# Mutating a minibinder against the Ravarandavirus terminase small subunit

The target is the terminase small subunit from Ravarandavirus, possibly just one domain of it.

Target sequence: MPKKIHLELIDLQAADMIARGRSREEVIRHFGKSKGWLEGLFKRQEFVDQVDTCRKNYMASIQQATQQNIFEDIQYSREKTRELRNVLMDLSIEMLGKSHSAITTITDDEIEALSPMQKAQFAKMSAEVAEKAISLNDQVLGLAKLQKSMEEIQKLGGFGNYAAITVPAEVSE

Starting minibinder: MTEELRDLLKRLAKSKDADEQIELAREMKDIVKEMDDDDIVDKILEMIDLAIEILEFFNEISKRR

Folding the sequences together gives this model.
């Protein structure tokens, strides 16, 4: 049986400080020890292994905090995208509604009484409203698909599950 | 910014006066112009401009009734 000496609490604390990036001089000053004390610790494999363990735990902690920050940023962006989409959709609906109301307020007799030039302008305006409504709806649908994609990421617990995220088979619907 | 657009939209929906509707549309245009310059904002500005043009055209015709 090897005569291994277990790491004392101060040795464990020193390993943690090293793993977090503190210099050897900082560690020595913190514990009021000598340079030789810490040099002796680094010659022991159980101390080197403990530093590696502390480093892995520290990096996992940073990774977890980073993932939370990324998730919060995605959530904020999703909310702003949804708010913009809703306002732009309502704006589209209201503008089309007022345009349609203006067009339907004029009577068939008044339309018939328009000059040939005015009739052509009326037809052109009606076609342009339809064309722009179609173009805007295509853009709004793209934003809705982005919002769905961001919601799927959130349901899967954030960034770490990207490989499991799939576009729904019904996207072509 | 979206709160301002929501307020203007509520006022536009309740409006029955074509001159008021045109003014509200111009106010909304000014707010949308300040948004990030991307493809959807440009398309909405074109939509607002067309709506104003249509409202002005038919408002002129209605006044001659």
């Amino acid at each position: 049986m090897p005569k291994k000496i277990h790491l004392e609490l101060i040795d464990l604390q020193a390993a943690d400080m090293i793993a977090r990036g503190r210099s050897r001089e900082e560690v020595i000053r913190h514990f009021g020890k000598s340079k030789g004390w810490l040099e002796g610790l680094f010659k022991r494999q159980e101390f080197v292994d403990q530093v590696d363990t502390c480093r892995k735990n520290y990096m996992a902690s940073i990774q977890q905090a980073t993932q939370q920050n990324i998730f919060e940023d995605i959530q904020y962006s999703r909310e702003k995208t949804r708010e913009l989409r809703n306002v732009l959709m309502d704006l589209s609906i209201e503008m089309l509604g007022k345009s349609h109301s203006a067009i339907t307020t004029i009577t068939d007799d008044e339309i018939e009484a328009l000059s040939p030039m005015q009739k052509a302008q009326f037809a052109k305006m009606s076609a342009e409203v339809a064309e722009k409504a179609i173009s805007l709806n295509d853009q709004v649908l793209g934003l809705a698909k982005l919002q769905k994609s961001m919601e799927e990421i959130q349901k899967l617990g954030g960034f770490g599950n990207y490989a499991a995220i799939t576009v729904p088979a019904e996207v072509s619907e | 910014m979206t709160e301002e657009l929501r307020d203007l939209l509520k006022r536009l929906a309740k409006s029955k006066d074509a001159d008021e509707q045109i003014e509200l549309a111009r106010e909304m245009k000014d707010i949308v112009k300040e948004m990030d310059d991307d493809d959807i904002v440009d398309k909405i500005l074109e939509m607002i401009d067309l709506a104003i043009e249509i409202l002005e055209f038919f408002n002129e015709i209605s006044k001659r009734r």

All structures here were computed, and every effect on binding was judged from those models rather than measured.

## Trial 1: T2→Y + M28→V

The way I read the models, T2→Y + M28→V was a non-event for binding. In the binder's first helix, T2 had only grazed the target's E83 and V87, whereas tyrosine lay against both and against L84. In the second helix, V28 settled against the target's L91 and M95, which methionine had only brushed. The closer contacts brought no net benefit, and the starting design remained the template, the best design so far and the base for the next trial.

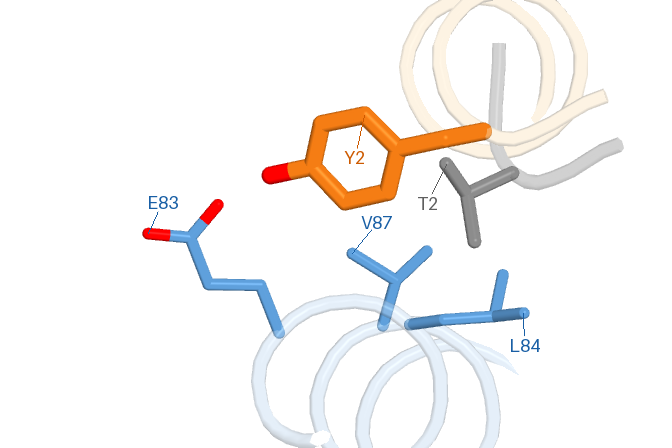
T2→Y near the target's E83, L84 and V87, with the old side chain in gray, the new one in orange and target residues in blue. Dashes in these pictures mark polar contacts in a single prediction; the discussion ignores those that don't recur across predictions.

## Trial 2: L9→A + I61→V

After L9→A + I61→V, the binder showed a loss in predicted affinity relative to the template. L9, in the first helix, had rested on the target's D90, L91 and E94, and I61, in the third, on its I106 and L114. Shortening both may have removed useful hydrophobic surface, but the variant could not be placed reliably on the target, so its contacts are unknown. The pair was dropped.

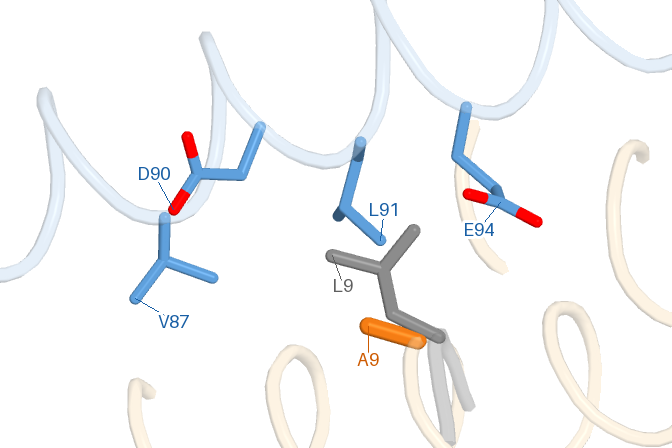
L9→A with the target's V87, D90, L91 and E94.

## Trial 3: F58→Y

The binder was changed by F58→Y, and what followed was a large enhancement of predicted binding. In the third helix, phenylalanine had touched the target's A102, I103, I106 and F122. Tyrosine kept A102 and I106 and traded the others for T105, while the binder's F57 gained the target's I106 and its I61 gained E110.

A ring with a polar tip may suit this border between hydrophobic residues and a threonine, although no hydrogen bond from the hydroxyl appeared. The variant became the template.

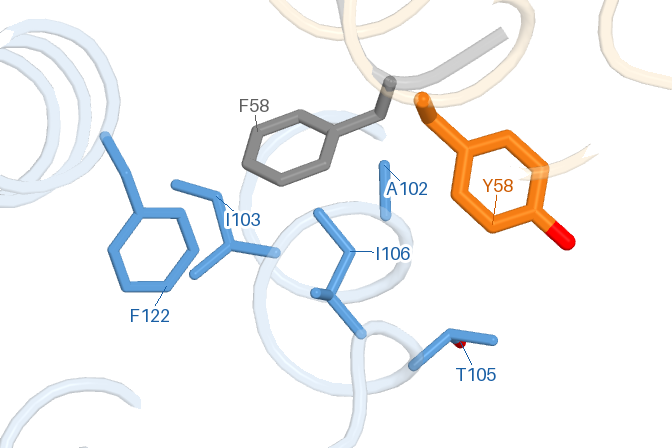
F58→Y with the target's A102, I103, T105, I106 and F122.

## Trial 4: K43→F + L50→V

Under K43→F + L50→V, the computed affinity moved sharply downward. Both sites are in the third helix, where K43 had skimmed the target's Q139 and L50 had leaned on its E128 and V129. Phenylalanine removed a charge beside a polar residue and valine shortened a contacting side chain. Either could have hurt, but no dependable model of the complex emerged, and neither was kept.

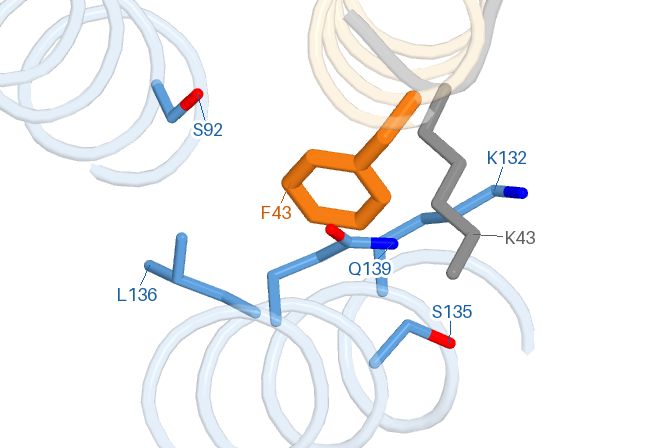
K43→F with the target's S92, K132, S135, L136 and Q139.

## Trial 5: S15→P

In the S15→P variant, the modelled interaction with the target was weakened. S15, in the loop after the first helix, had made a backbone hydrogen bond to the target's K98, which proline only just reached. The binder's A25 also lost touch with the target's M95. Proline restricts the backbone and may have reshaped the loop unfavorably. Serine stayed.

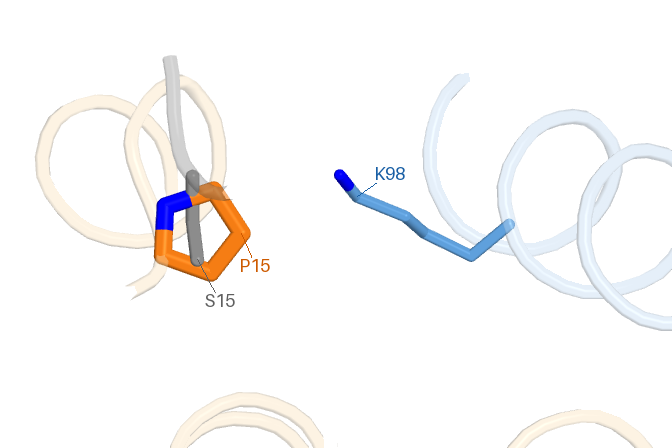
S15→P with the target's K98.

## Trial 6: E53→T + F57→Y

With E53→T + F57→Y, predicted binding weakened. In the third helix, threonine removed a negative charge near the target's E128 but gave up most of the contact E53 had made with M125. F57 had spanned the target's I106, Q118, Q121, F122 and M125, of which tyrosine retained only Q121 and M125. The binder's I61 also came away from the target's E110 and L114. Lost packing plausibly outweighed any relief from charge repulsion, and the template stood.

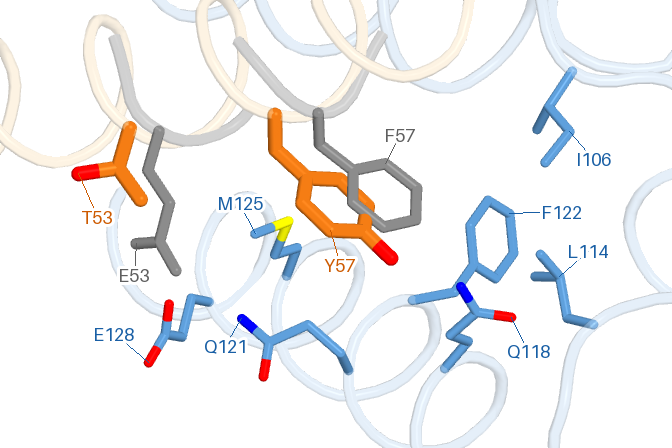
E53→T + F57→Y with the target's I106, L114, Q118, Q121, F122, M125 and E128.

## Trial 7: T2→N + I61→Y

As I see it, T2→N + I61→Y was a heavy loss for predicted binding. In the template, T2 lay against the target's L84 and V87, and I61 against its E110 and L114. Asparagine is a poor chemical match for a hydrophobic patch, and tyrosine may have been too bulky at 61. These remain guesses, since the variant's position on the target was uncertain. Both mutations were discarded.

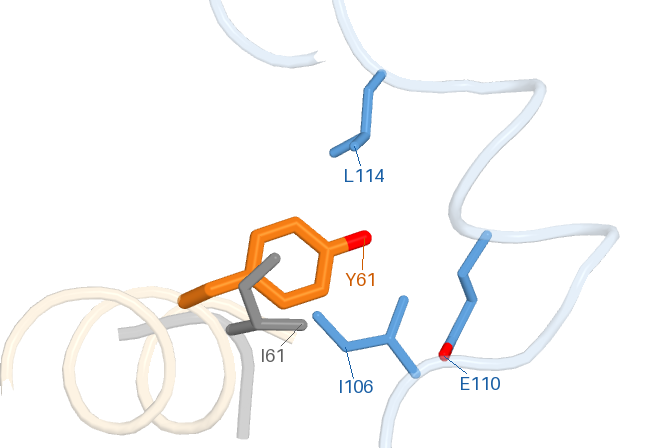
I61→Y with the target's I106, E110 and L114.

## Trial 8: S15→D + I54→Y

After S15→D + I54→Y, the binder's expected affinity fell below the template's. Despite its complementary charge, aspartate formed no salt bridge with the target's K98, and the loop's backbone hydrogen bond was lost. In the third helix, I54 had met the target's S99, I103 and M125. Tyrosine left I103 and reached M95 and V129, while the binder's L12 and A25 both lost M95. The large ring may have displaced its neighbors, though the loop mutation could also be responsible. Neither was carried forward.

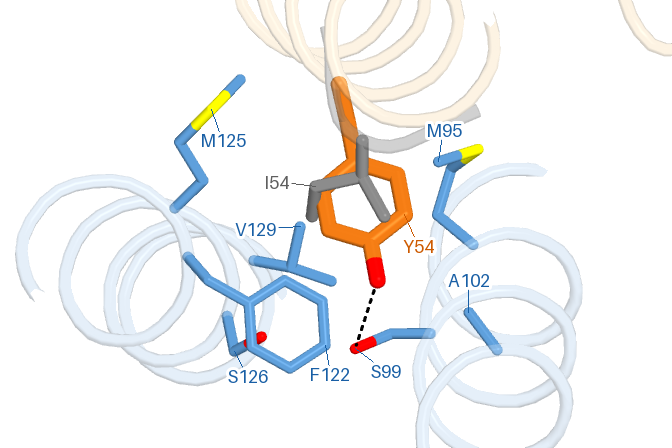
I54→Y with the target's M95, S99, A102, F122, M125, S126 and V129.

## Trial 9: A25→Q + R64→V

The next change was A25→Q + R64→V, and the prediction was a severe impairment of binding. A25, in the second helix, had sat against the target's M95, while R64, at the end of the third, had only light contact with its L114 and Q118. A longer polar side chain may fit badly against methionine, but the complex was too uncertain to confirm that or separate the two effects. The template was unchanged.

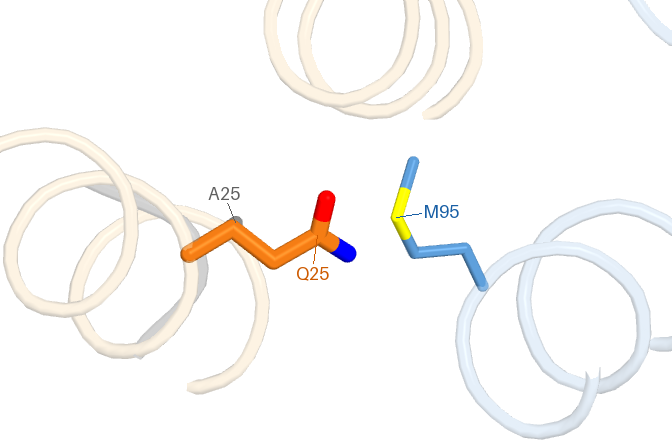
A25→Q with the target's M95.

## Trial 10: T2→I + I54→V

Under T2→I + I54→V, the predicted affinity moved upward. Isoleucine at position 2 kept threonine's contacts with the target's L84 and V87 and added E83. V54 met the same target residues as I54 had: S99, I103 and M125. A more hydrophobic start to the first helix or an easier fit at 54 could explain the gain, but neither mutation was tested alone.

The gain came even though the binder's R6 lost its salt bridge to the target's D90 and S15 lost its hydrogen bond to K98. Both mutations entered the template.

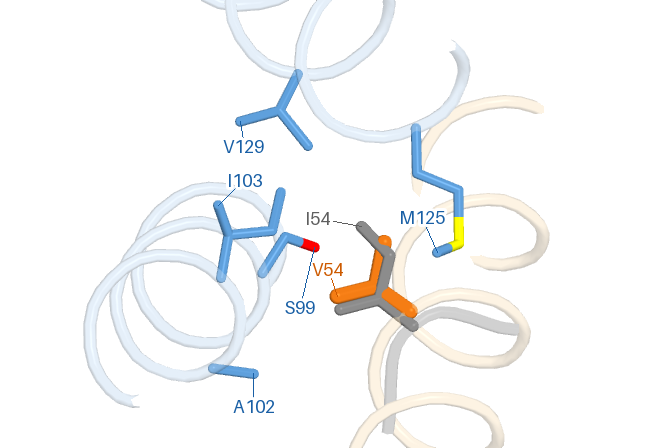
I54→V with the target's S99, A102, I103, M125 and V129.

## Trial 11: A51→L

In the A51→L variant, the computed interaction was weakened. Alanine, midway along the third helix, had touched the target's M95, and leucine extended to K98 and S99 as well. The binder's A13 and S15 gained backbone hydrogen bonds to K98, but its A25 lost M95 and its Y58 lost A102. The extra bulk probably disturbed a close fit, so alanine was retained.

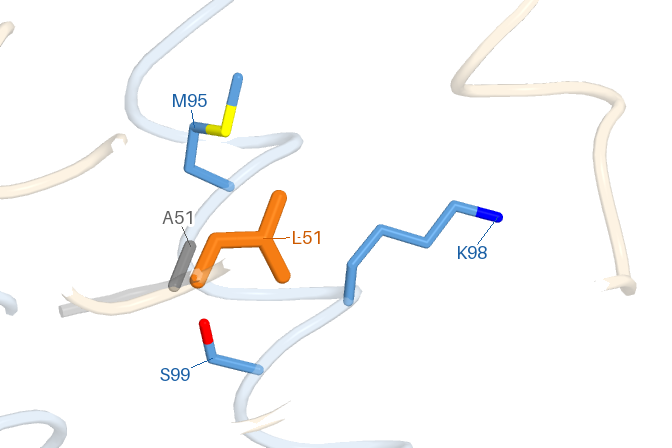
A51→L with the target's M95, K98 and S99.

## Trial 12: R6→K

With R6→K, predicted binding held steady. Lysine preserved arginine's contact with the target's V87 and added a salt bridge to E83, but the binder's own E3 also came close to that glutamate. Attraction and repulsion may have offset each other along this stretch of the first helix. The template kept R6.

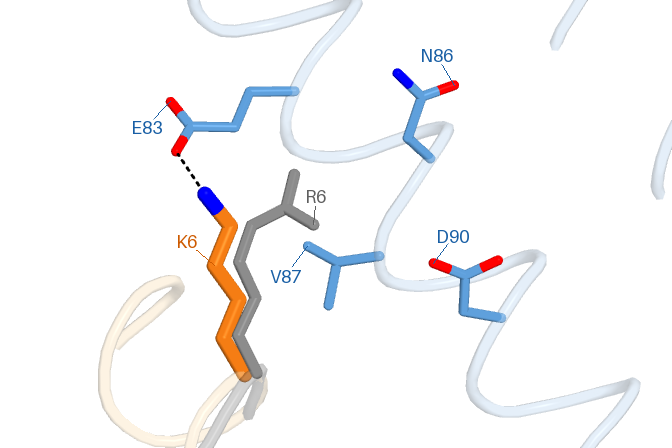
R6→K with the target's E83, N86, V87 and D90.

## Trial 13: L55→Y

By my reading, L55→Y made no real difference to modelled binding. Leucine, in the third helix, had been at the fringe of the target's K98 and A102. Tyrosine pressed against K98 and hydrogen-bonded to the backbone of M95, but the binder's Q21 and A25 lost their respective contacts with those same residues. This looked like an even exchange, and it was not adopted.

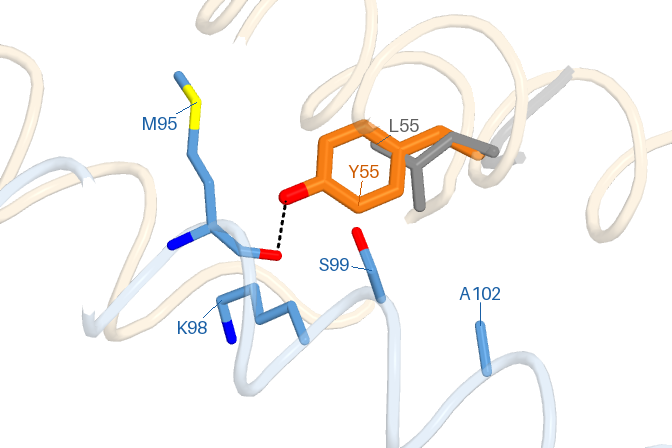
L55→Y with the target's M95, K98, S99 and A102.

## Trial 14: L50→K + I61→V

After L50→K + I61→V, the binder showed a steep loss in predicted affinity. L50 had covered the target's E128, V129 and K132, whereas lysine formed a salt bridge with E128 and abandoned the rest. Trimming I61 to valine kept the target's L114 but gave up I106 and E110. The binder's I48 also lost the target's L91 and M95. The new charge pair apparently could not make up for thinner packing along the third helix, and both mutations were rejected.

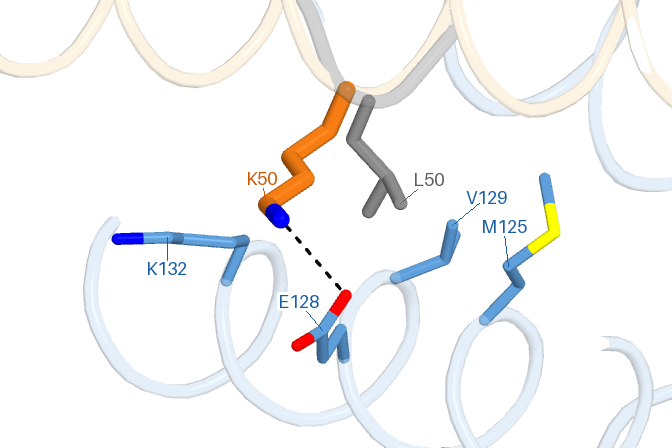
L50→K with the target's M125, E128, V129 and K132.

## Trial 15: M28→V + S62→K

The binder took on M28→V + S62→K, and what followed in the models was enhanced binding. V28 kept methionine's contacts with the target's L91 and M95. S62, late in the third helix, had made no consistent contact, but lysine reached the target's T105 and E110, hydrogen-bonding to the backbone of the former and forming a salt bridge with the latter. The binder's A13 and S15 also gained backbone hydrogen bonds to the target's K98.

The lysine offers an appealing explanation, especially as M28→V had been part of a neutral pair in trial 1, but it was never isolated. Both mutations joined the template.

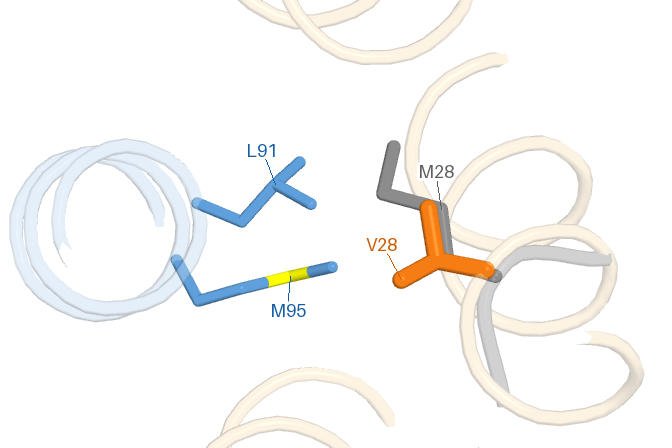
M28→V with the target's L91 and M95.

## Trial 16: I2→G + Y58→F

Under I2→G + Y58→F, the expected affinity dropped a long way. Glycine gave up isoleucine's contacts with the target's E83 and L84, leaving only a glancing approach to V87. Phenylalanine at 58 returned to the target's I103 and F122 and left T105. That reversal probably contributed, given trial 3, though glycine's missing side chain and low helix propensity may have added to the damage. The template kept I2 and Y58.

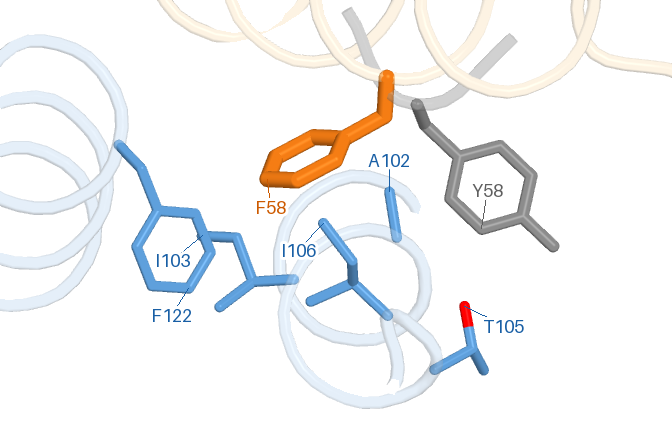
Y58→F with the target's A102, I103, T105, I106 and F122.

## Trial 17: L5→K

In the L5→K variant, the predicted interaction was greatly weakened. Leucine, in the first helix, had nestled against the target's V87 and L91, while lysine hovered near them and L84. The binder's I40 and I44 also lost the target's L88 and L91, respectively, as contacts shifted along the third helix. Placing a charge against this hydrophobic surface likely unsettled the wider interface. Leucine stayed.

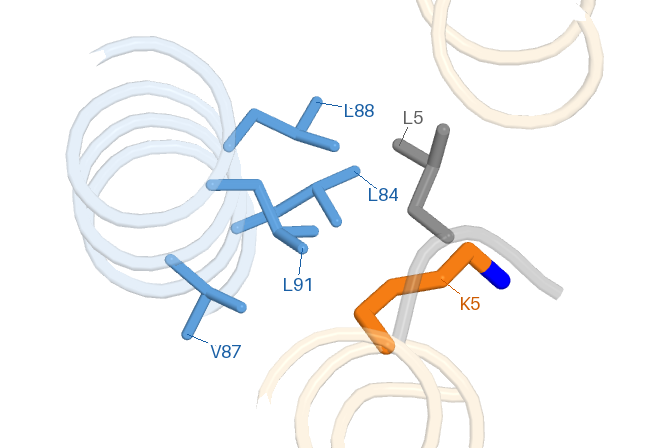
L5→K with the target's L84, V87, L88 and L91.

## Trial 18: A51→G + F57→W

With A51→G + F57→W, computed binding weakened. Without alanine's methyl group, position 51 kept only faint contact with the target's M95 and S99. Tryptophan retained phenylalanine's contacts with the target's I106, F122 and M125 and exchanged Q121 for L114. Elsewhere, the binder's V28 lost the target's M95. Glycine may have left a gap and loosened the helix, but the larger ring could share the blame. Neither was kept.

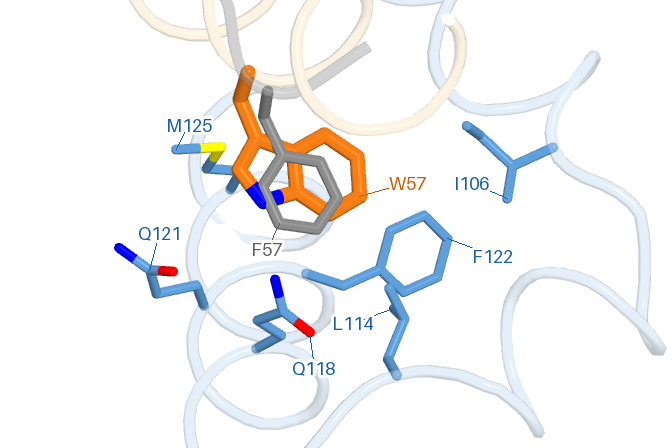
F57→W with the target's I106, L114, Q118, Q121, F122 and M125.

## The best design and what this target wants

The best design came from trial 15 and carried T2→I + M28→V + I54→V + F58→Y + S62→K. It was predicted to bind far better than the starting design, with a confidently modelled interface.

Final sequence: MIEELRDLLKRLAKSKDADEQIELAREVKDIVKEMDDDDIVDKILEMIDLAIEVLEFYNEIKKRR

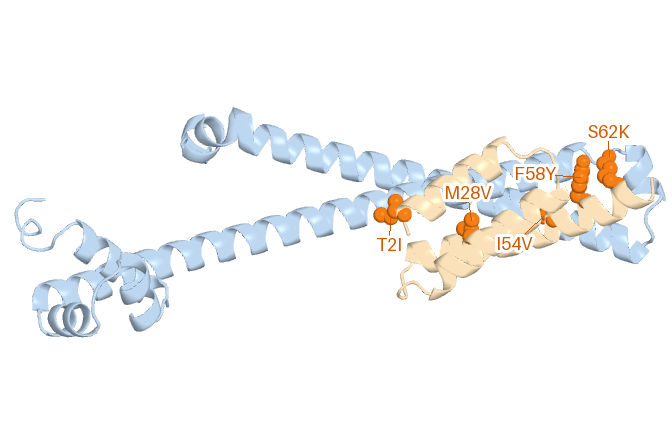
The final complex, with the target in pale blue, the binder in pale orange and side chains that differ from the start as orange spheres.

The predictions favor hydrophobic coverage of the target's L84, V87, L88, L91 and M95, supplied by the binder's I2, L5, L9, L12, V28, M35, I40, I44 and I48. Leucine at 5 has the most direct support. Facing the target's M95, the models favor small residues at binder positions 25 and 51, where alanine was never bettered.

Further along, they favor tyrosine at binder position 58, the clearest single improvement, against the target's A102, T105 and I106. Around it, the best design used L50, V54, F57 and I61 to cover the target's V129, I103, M125, F122 and L114, although the evidence for these came from paired mutations. Polar contacts complete the interface, with the binder's K62 and R65 meeting the target's E110 and the backbone around S15 meeting its K98.

The predictions argue against a positive charge at 5, proline at 15 and extra bulk at 51. Less directly, they discourage glycine at 2 or 51 and replacing L50, F57 or I61. A new salt bridge or hydrogen bond was not enough in itself, and the models favor adding one where the existing hydrophobic packing can largely be preserved.